# Side-chain replacements in a minibinder against CbiO

CbiO is the ATP-binding protein of a cobalt import system. The site addressed by this 90-residue minibinder consists mostly of helices and loops, and mixes hydrophobic side chains with charged groups and exposed backbone.

Target sequence: MSCSVSLKNVTAKIGERTLFENLNLSIGHKEKIAIIGANGVGKTTLLEIIAGLNANFDGDIELFHENVNDPKIYSKYRRLVGFLFQNSDEQFICPNVFDDIAFGLLASGVSQSEAKKRAEFMLNELEISHLKDKIVYNLSGGEKKLVALAGVLVMEPKILLFDEPTGGLDENMQKRLTKILQKLEKSIIIVSHDRAFLECVVTKFYTLTPNGLIS

Starting binder sequence: SLRKLIRRVLREALEEEGLADLVQDDDDDDDEDFKIGLTPAQLRLVAKKVIKKALKILREEGDEEGAANLFSVLLEFLADNREGPDVDVR

Predicted structure:
């Protein structure tokens, strides 16, 4: 019941340029926090480091009190970390909505009948069952976001990382996303510039600077 | 075979994503022992690259049957070579 994510003295670079250094962060069980800051300061890079998508850093990362710098150790937690990309098209593998949501389950060895059951449940939970047979590339931006989110949530992660999740959404879709995030009982880190959205979802704000996080 | 192609292309995709260290095998020859500890996000990024790369090769070789079967064989390959169950936390 303590920290879900802990970063200790993390330094991130792109090439020779240091994005930030000496970053410290602790996220408690089911805690929802925001990372804000200037464009280009490394907010997406920070999420990618936590998600195991970027190994170009110094310092220590812990998931559930275990150091996961070693990718083989990180892999033990692999299904507990969900990441919603800013561009939903980066997540889609299958043109069919239903098949795309079920992809991760099937690739993880879940039976076809059980994957179908879980995907249908998630479509219903997000109120997008009417999209089940549609082609992902023909969807509106908001519909794409909800389908991408279904594909993340169906895997039952405990830690969720959101990169600019409201970008390009109309007011109705932003309200739907807000309600979904408010109800989640998970540890959540959100990168966003939309302060009003963040105030509805998170309990704490951190500003990312080249010298780490300030609150 | 299609599985051998998938294995080779998957290694290339993992290297391009900086994820080559996530492969649990201690033998770098053409043995079929191959374990993959990827997060759902990593899996989607890597699988997308694998599909692109493999389709290009299969179409250049005129292997229509391989191209038609690629997705189902990839799913079977990933399921067969997955890590064990997730760590139980809290």

All structures and effects on binding are computed, so they are plausible estimates and not measurements. Each mutant is built on and compared with the template, the best design so far. Residues belong to the binder unless assigned to the target.

## 1. p.Leu45Lys

Leu45, in helix 2, rests against target Phe85. With lysine here the mutant ranks worse, and the template stays. No reliable binding mode emerges, possibly because a charged side chain is a poor substitute for leucine on this nonpolar surface.

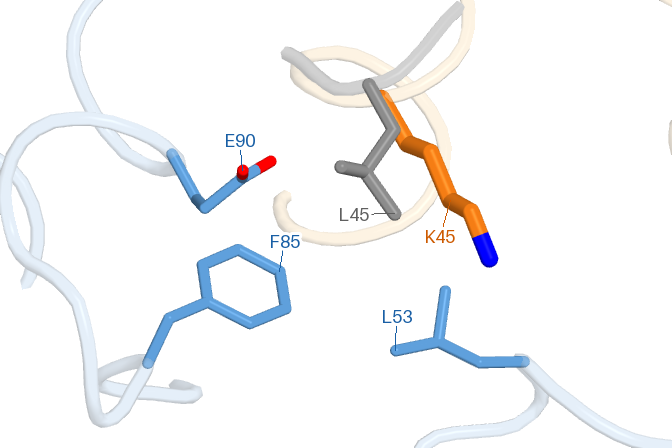
p.Leu45Lys near target Leu53, Phe85 and Glu90, with the old side chain gray, the new one orange and target residues blue. Only one of the repeated predictions is pictured each time, with dashes for its possible hydrogen bonds; some don't hold up in repeat predictions, and the text doesn't count them.

## 2. p.Gly37His, p.Leu43Trp, p.Ala47Ile

Loop residue Gly37 grazes target Ser75 and Arg78, while Leu43 and Ala47 in helix 2 both meet target Phe103. Computed binding goes down sharply, and the binder cannot be placed with confidence. All three replacements add bulk, so crowding is plausible, but their effects cannot be separated.

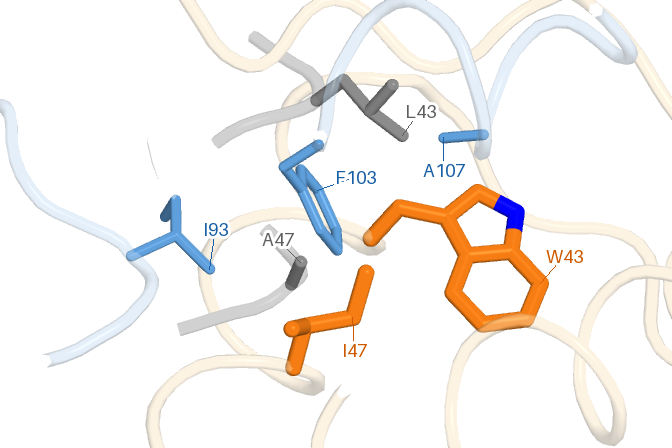
p.Ala47Ile and p.Leu43Trp with target Ile93, Phe103 and Ala107.

## 3. p.Gln42Lys

Gln42, in helix 2, hydrogen-bonds to the backbone of target Gly52 and touches target Leu53. The mutant is predicted to bind far more weakly. Its placement is uncertain; lysine probably cannot reproduce the neutral amide's fit against the backbone.

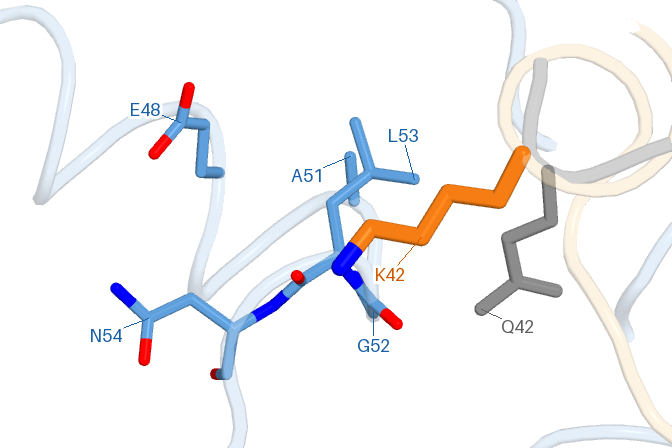
p.Gln42Lys overlaid on the template's pose, with target Ala51, Gly52 and Leu53.

## 4. p.Leu38Val

Leu38 lies in a loop and only brushes target Arg78. Predicted affinity falls steeply with valine, leaving no well-defined complex. So marginal a contact does not explain the loss, although a β-branched residue might distort the loop.

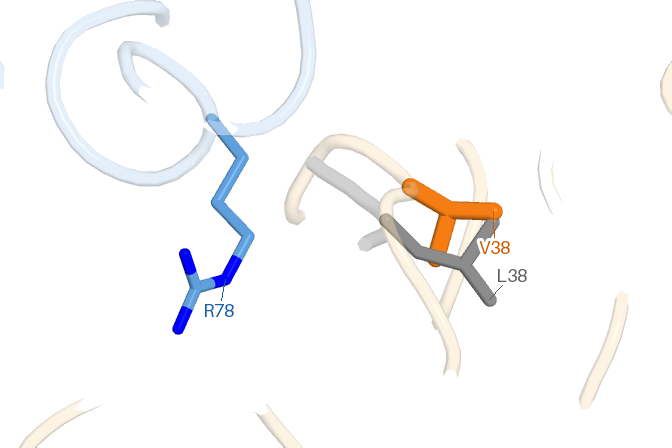
p.Leu38Val overlaid on the template's pose, beside target Arg78.

## 5. p.Val23Tyr

Loop residue Val23 has no lasting contact with the target. The modelled interface improves, and this mutant becomes the template. Tyr23 also lacks a steady partner, so the effect is presumably indirect. Elsewhere, Asp80 gains a salt bridge to target Arg78 and Leu22 reaches target Lys72, while Leu78 leaves target Ala107.

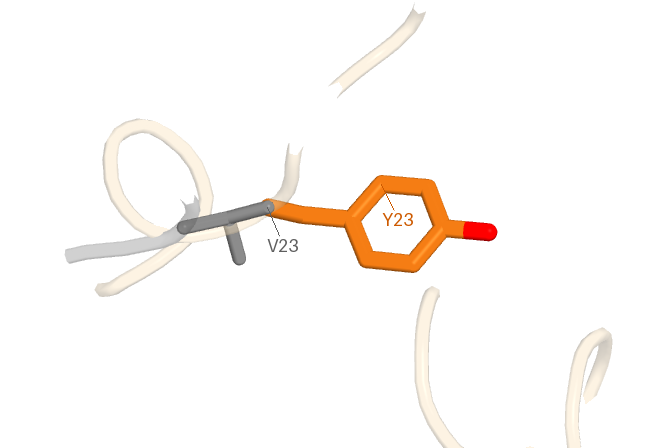
p.Val23Tyr, with no target residue near enough to draw.

## 6. p.Leu19Phe, p.Leu45Arg, p.Arg82Pro

Leu19, in a loop, skims target Gly52, and Leu45 covers target Leu53 and Phe85. Loop residue Arg82 makes a backbone hydrogen bond to target Arg78, despite their like charges. This combination ranks worse. Phe19 meets target Leu53, and Pro82 meets target Gly109. Arg45 forms a salt bridge with target Glu48, which may not repay its lost contact with target Phe85.

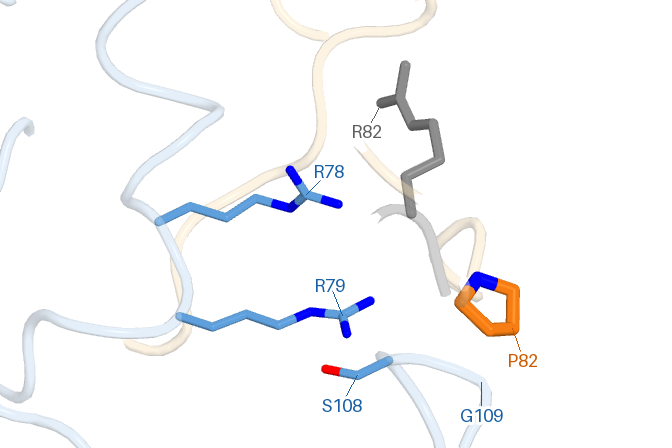
p.Arg82Pro with target Arg78, Arg79, Ser108 and Gly109.

## 7. p.Leu43Ile, p.Ala79Trp

Leu43 lies against target Phe103 and Ala107; Ala79, in helix 3, lightly touches target Leu106, Ala107 and Gly109. The modelled interface deteriorates severely, with no dependable pose. Tryptophan may be too large for this spot, though altered branching at position 43 could also contribute.

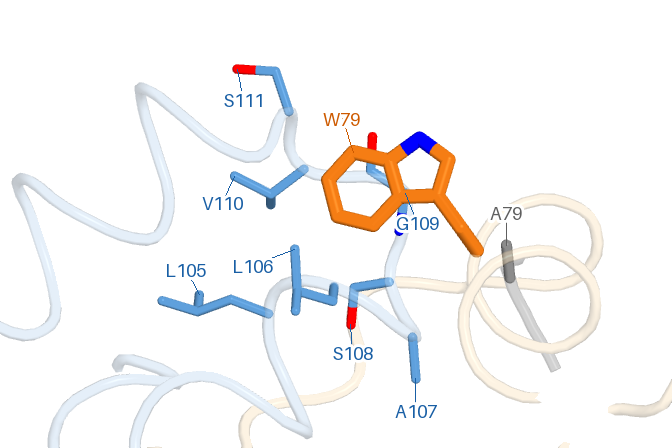
p.Ala79Trp overlaid on the template's pose, with target Leu105 through Ser111.

## 8. p.Lys48Glu, p.Val89Leu

Lys48, in helix 2, hydrogen-bonds to the backbone of target Asp89 and Phe92. Val89, in the tail, contacts target Phe64 and Lys158. Predicted affinity falls greatly, and no convincing complex forms. Glutamate cannot donate hydrogen bonds to backbone carbonyls, a likely cause, although it is not tested alone.

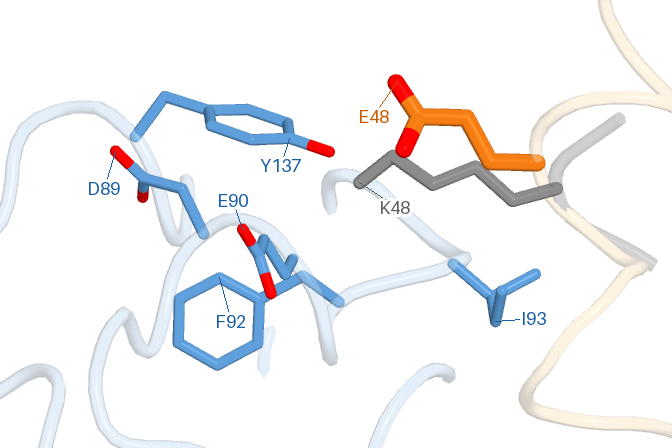
p.Lys48Glu overlaid on the template's pose, with target Asp89, Glu90, Phe92 and Ile93.

## 9. p.Leu75Ile

Leu75, in helix 3, sits against target Phe103, Leu106 and Ala107. Computed binding goes down. Ile75 keeps the first two partners but loses the third, and Asp80 loses its salt bridge to target Arg78. The different branching may shift how the helix is seated.

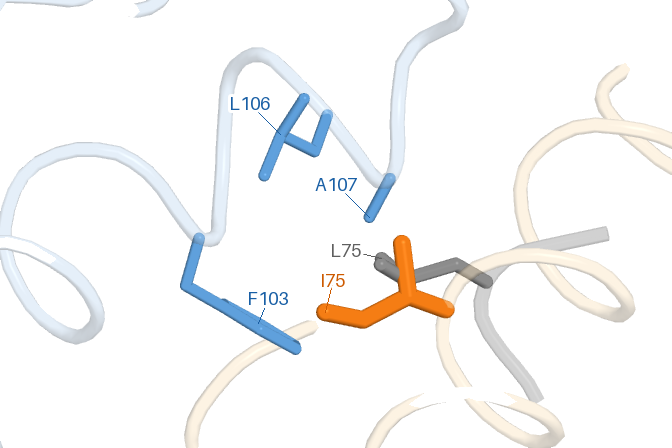
p.Leu75Ile with target Phe103, Leu106 and Ala107.

## 10. p.Leu22Tyr, p.Phe71Met

Loop residue Leu22 touches target Pro71 and Lys72, and Phe71 in helix 3 touches target Cys94 and Phe103. The mutant is predicted to bind more tightly, and both replacements are carried forward. Tyr22 spans target Pro71 and Tyr74, while Met71 and now Arg44 contact target Phe103. Aromatic packing by tyrosine, the flexibility of methionine, or both may help.

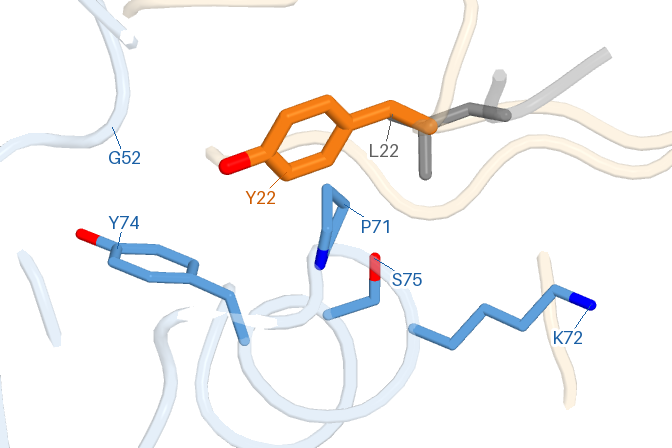
p.Leu22Tyr with target Pro71, Lys72 and Tyr74.

## 11. p.Tyr23Val, p.Thr39Asn, p.Leu75Ile

Tyr23 has no steady partner, loop residue Thr39 leans on target Tyr74 and Arg78, and Leu75 covers target Phe103, Leu106 and Ala107. Predicted affinity rises, making this the template. Asn39 retains threonine's contacts and adds hydrogen bonds to target Tyr74 and the backbone of target Ala51. Ile75 again loses target Ala107. Since Val23 and Ile75 were each the poorer option earlier, the new bonds are a plausible explanation, but no mutant isolates them.

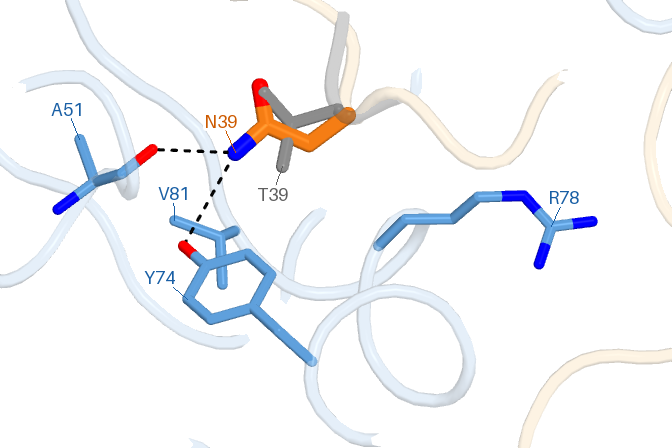
p.Thr39Asn with target Ala51, Tyr74, Arg78 and Val81.

## 12. p.Leu78Gln, p.Arg82Leu

Leu78, in helix 3, contacts target Phe103 and Ala107, while Arg82 hydrogen-bonds to the backbone of target Ser108. The pair ranks worse. Gln78 keeps only target Ala107, and Leu82 touches target Ser108 without bonding to it. Either the reduced nonpolar cover or the missing bond could be responsible.

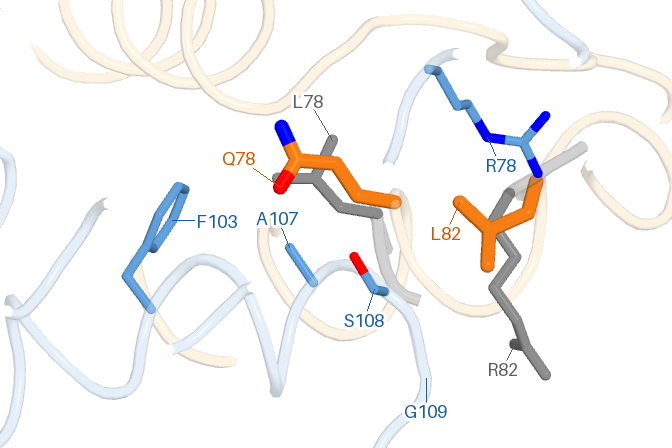
p.Arg82Leu and p.Leu78Gln with target Phe103, Ala107 and Ser108.

## 13. p.Tyr22Gln, p.Ile75Phe, p.Glu83Met

Tyr22 rests on target Pro71 and Tyr74, and Ile75 on target Phe103 and Leu106. Loop residue Glu83 makes a backbone hydrogen bond to target Arg78. The modelled interface deteriorates markedly. Phe75 adds target Cys94, but Gln22 and Met83 both disengage, suggesting that two loop anchors matter more than the extra contact.

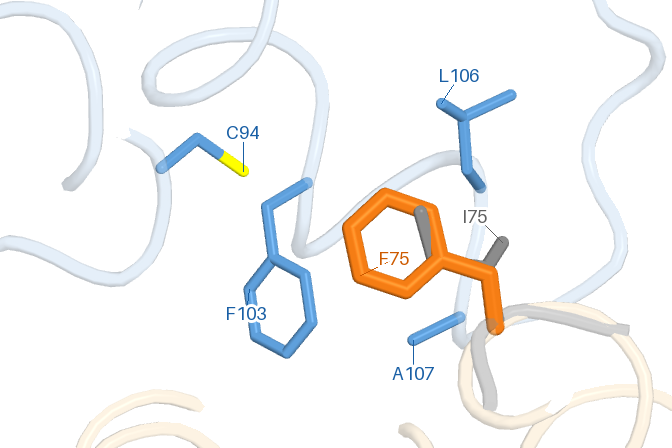
p.Ile75Phe with target Cys94, Phe103, Leu106 and Ala107.

## 14. p.Asp21Gly, p.Leu45Arg, p.Ile75Phe

Loop residue Asp21 touches target Pro71, Leu45 meets target Leu53 and Phe85, and Ile75 meets target Phe103 and Leu106. Much weaker binding is predicted. Gly21 retains little contact, and Arg45 again trades target Phe85 for a salt bridge with target Glu48. Phe75 keeps its partners, but Met71 loses target Ile93 and Cys94, perhaps displaced by the larger ring.

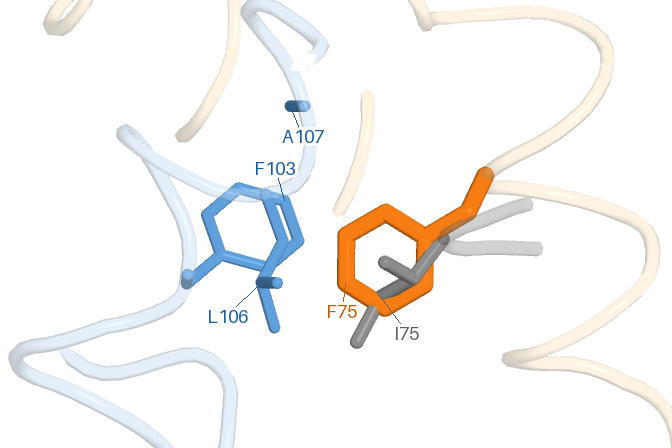
p.Ile75Phe with target Phe103, Leu106 and Ala107.

## 15. p.Leu38Tyr, p.Asn39Met

Leu38 grazes target Arg78, and Asn39 hydrogen-bonds to target Ala51 and Tyr74. The mutant ranks far worse and has no trustworthy pose. Methionine cannot replace the amide's bonds, and position 38 may again be sensitive to shape.

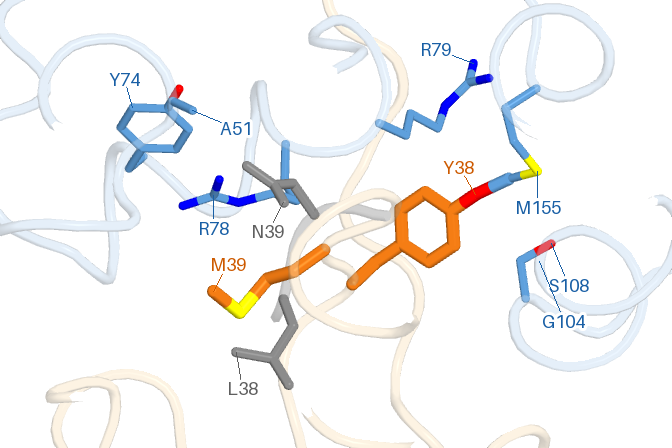
p.Asn39Met and p.Leu38Tyr with target Ala51, Tyr74, Arg78 and Arg79.

## 16. p.Tyr22Leu, p.Gly37Ala, p.Val89Ile

Tyr22 contacts target Pro71 and Tyr74, Gly37 makes a backbone hydrogen bond to target Ser75, and Val89 touches target Phe64 and Leu80. Computed binding goes down substantially. Ile89 adds target Tyr77, but Leu22 misses target Tyr74 and Ala37 loses the bond, possibly because the loop needs glycine's conformational freedom.

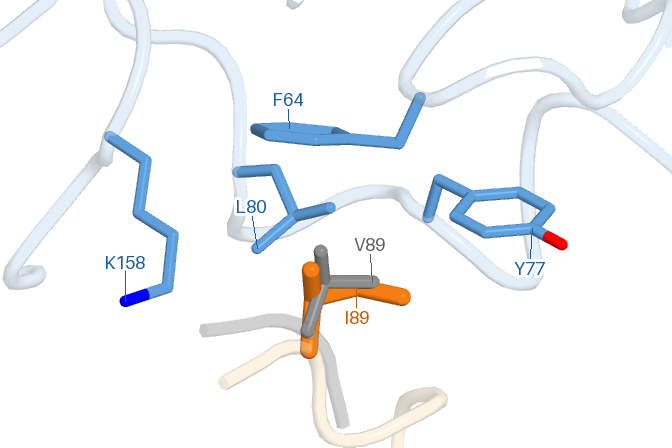
p.Val89Ile with target Phe64, Tyr77, Leu80 and Lys158.

## Overall design and target preferences

Mutant 11 is the best design and ranks far better than the start. It carries p.Leu22Tyr, p.Thr39Asn, p.Phe71Met and p.Leu75Ile.

Final binder sequence: SLRKLIRRVLREALEEEGLADYVQDDDDDDDEDFKIGLNPAQLRLVAKKVIKKALKILREEGDEEGAANLMSVLIEFLADNREGPDVDVR

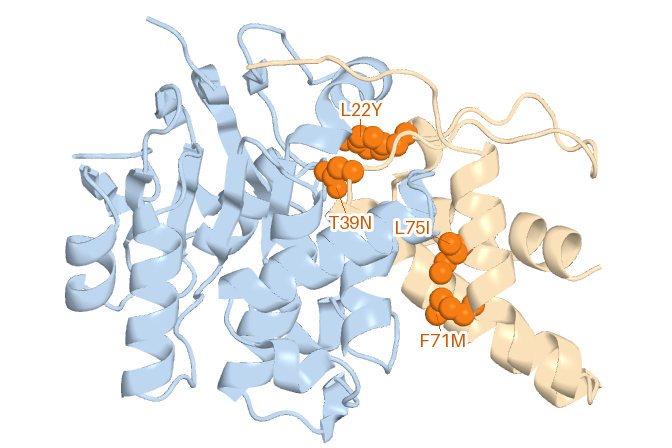
The final complex, with the target pale blue, the binder pale orange and side chains that differ from the start as orange spheres.

The predictions favor modestly sized nonpolar side chains around target Phe103, supplied by Leu43, Ala47, Ile75 and Leu78, with Met71 nearby and Leu45 on target Leu53 and Phe85. The choice between leucine and isoleucine at position 75 may depend on context.

They also favor hydrogen-bond donors facing the target's backbone: amides at 39 and 42, and basic side chains at 44, 48 and 82, with Arg44 pairing with target Asp100. In the loops, the preferred design has Tyr22 against target Pro71 and Tyr74, and keeps Gly37 and Leu38.

Single replacements argue against lysine at 42 or 45 and valine at 38. Combined replacements argue, less conclusively, against added bulk at 37, 43, 47 or 79, arginine at 45, glutamate at 48 and phenylalanine at 75.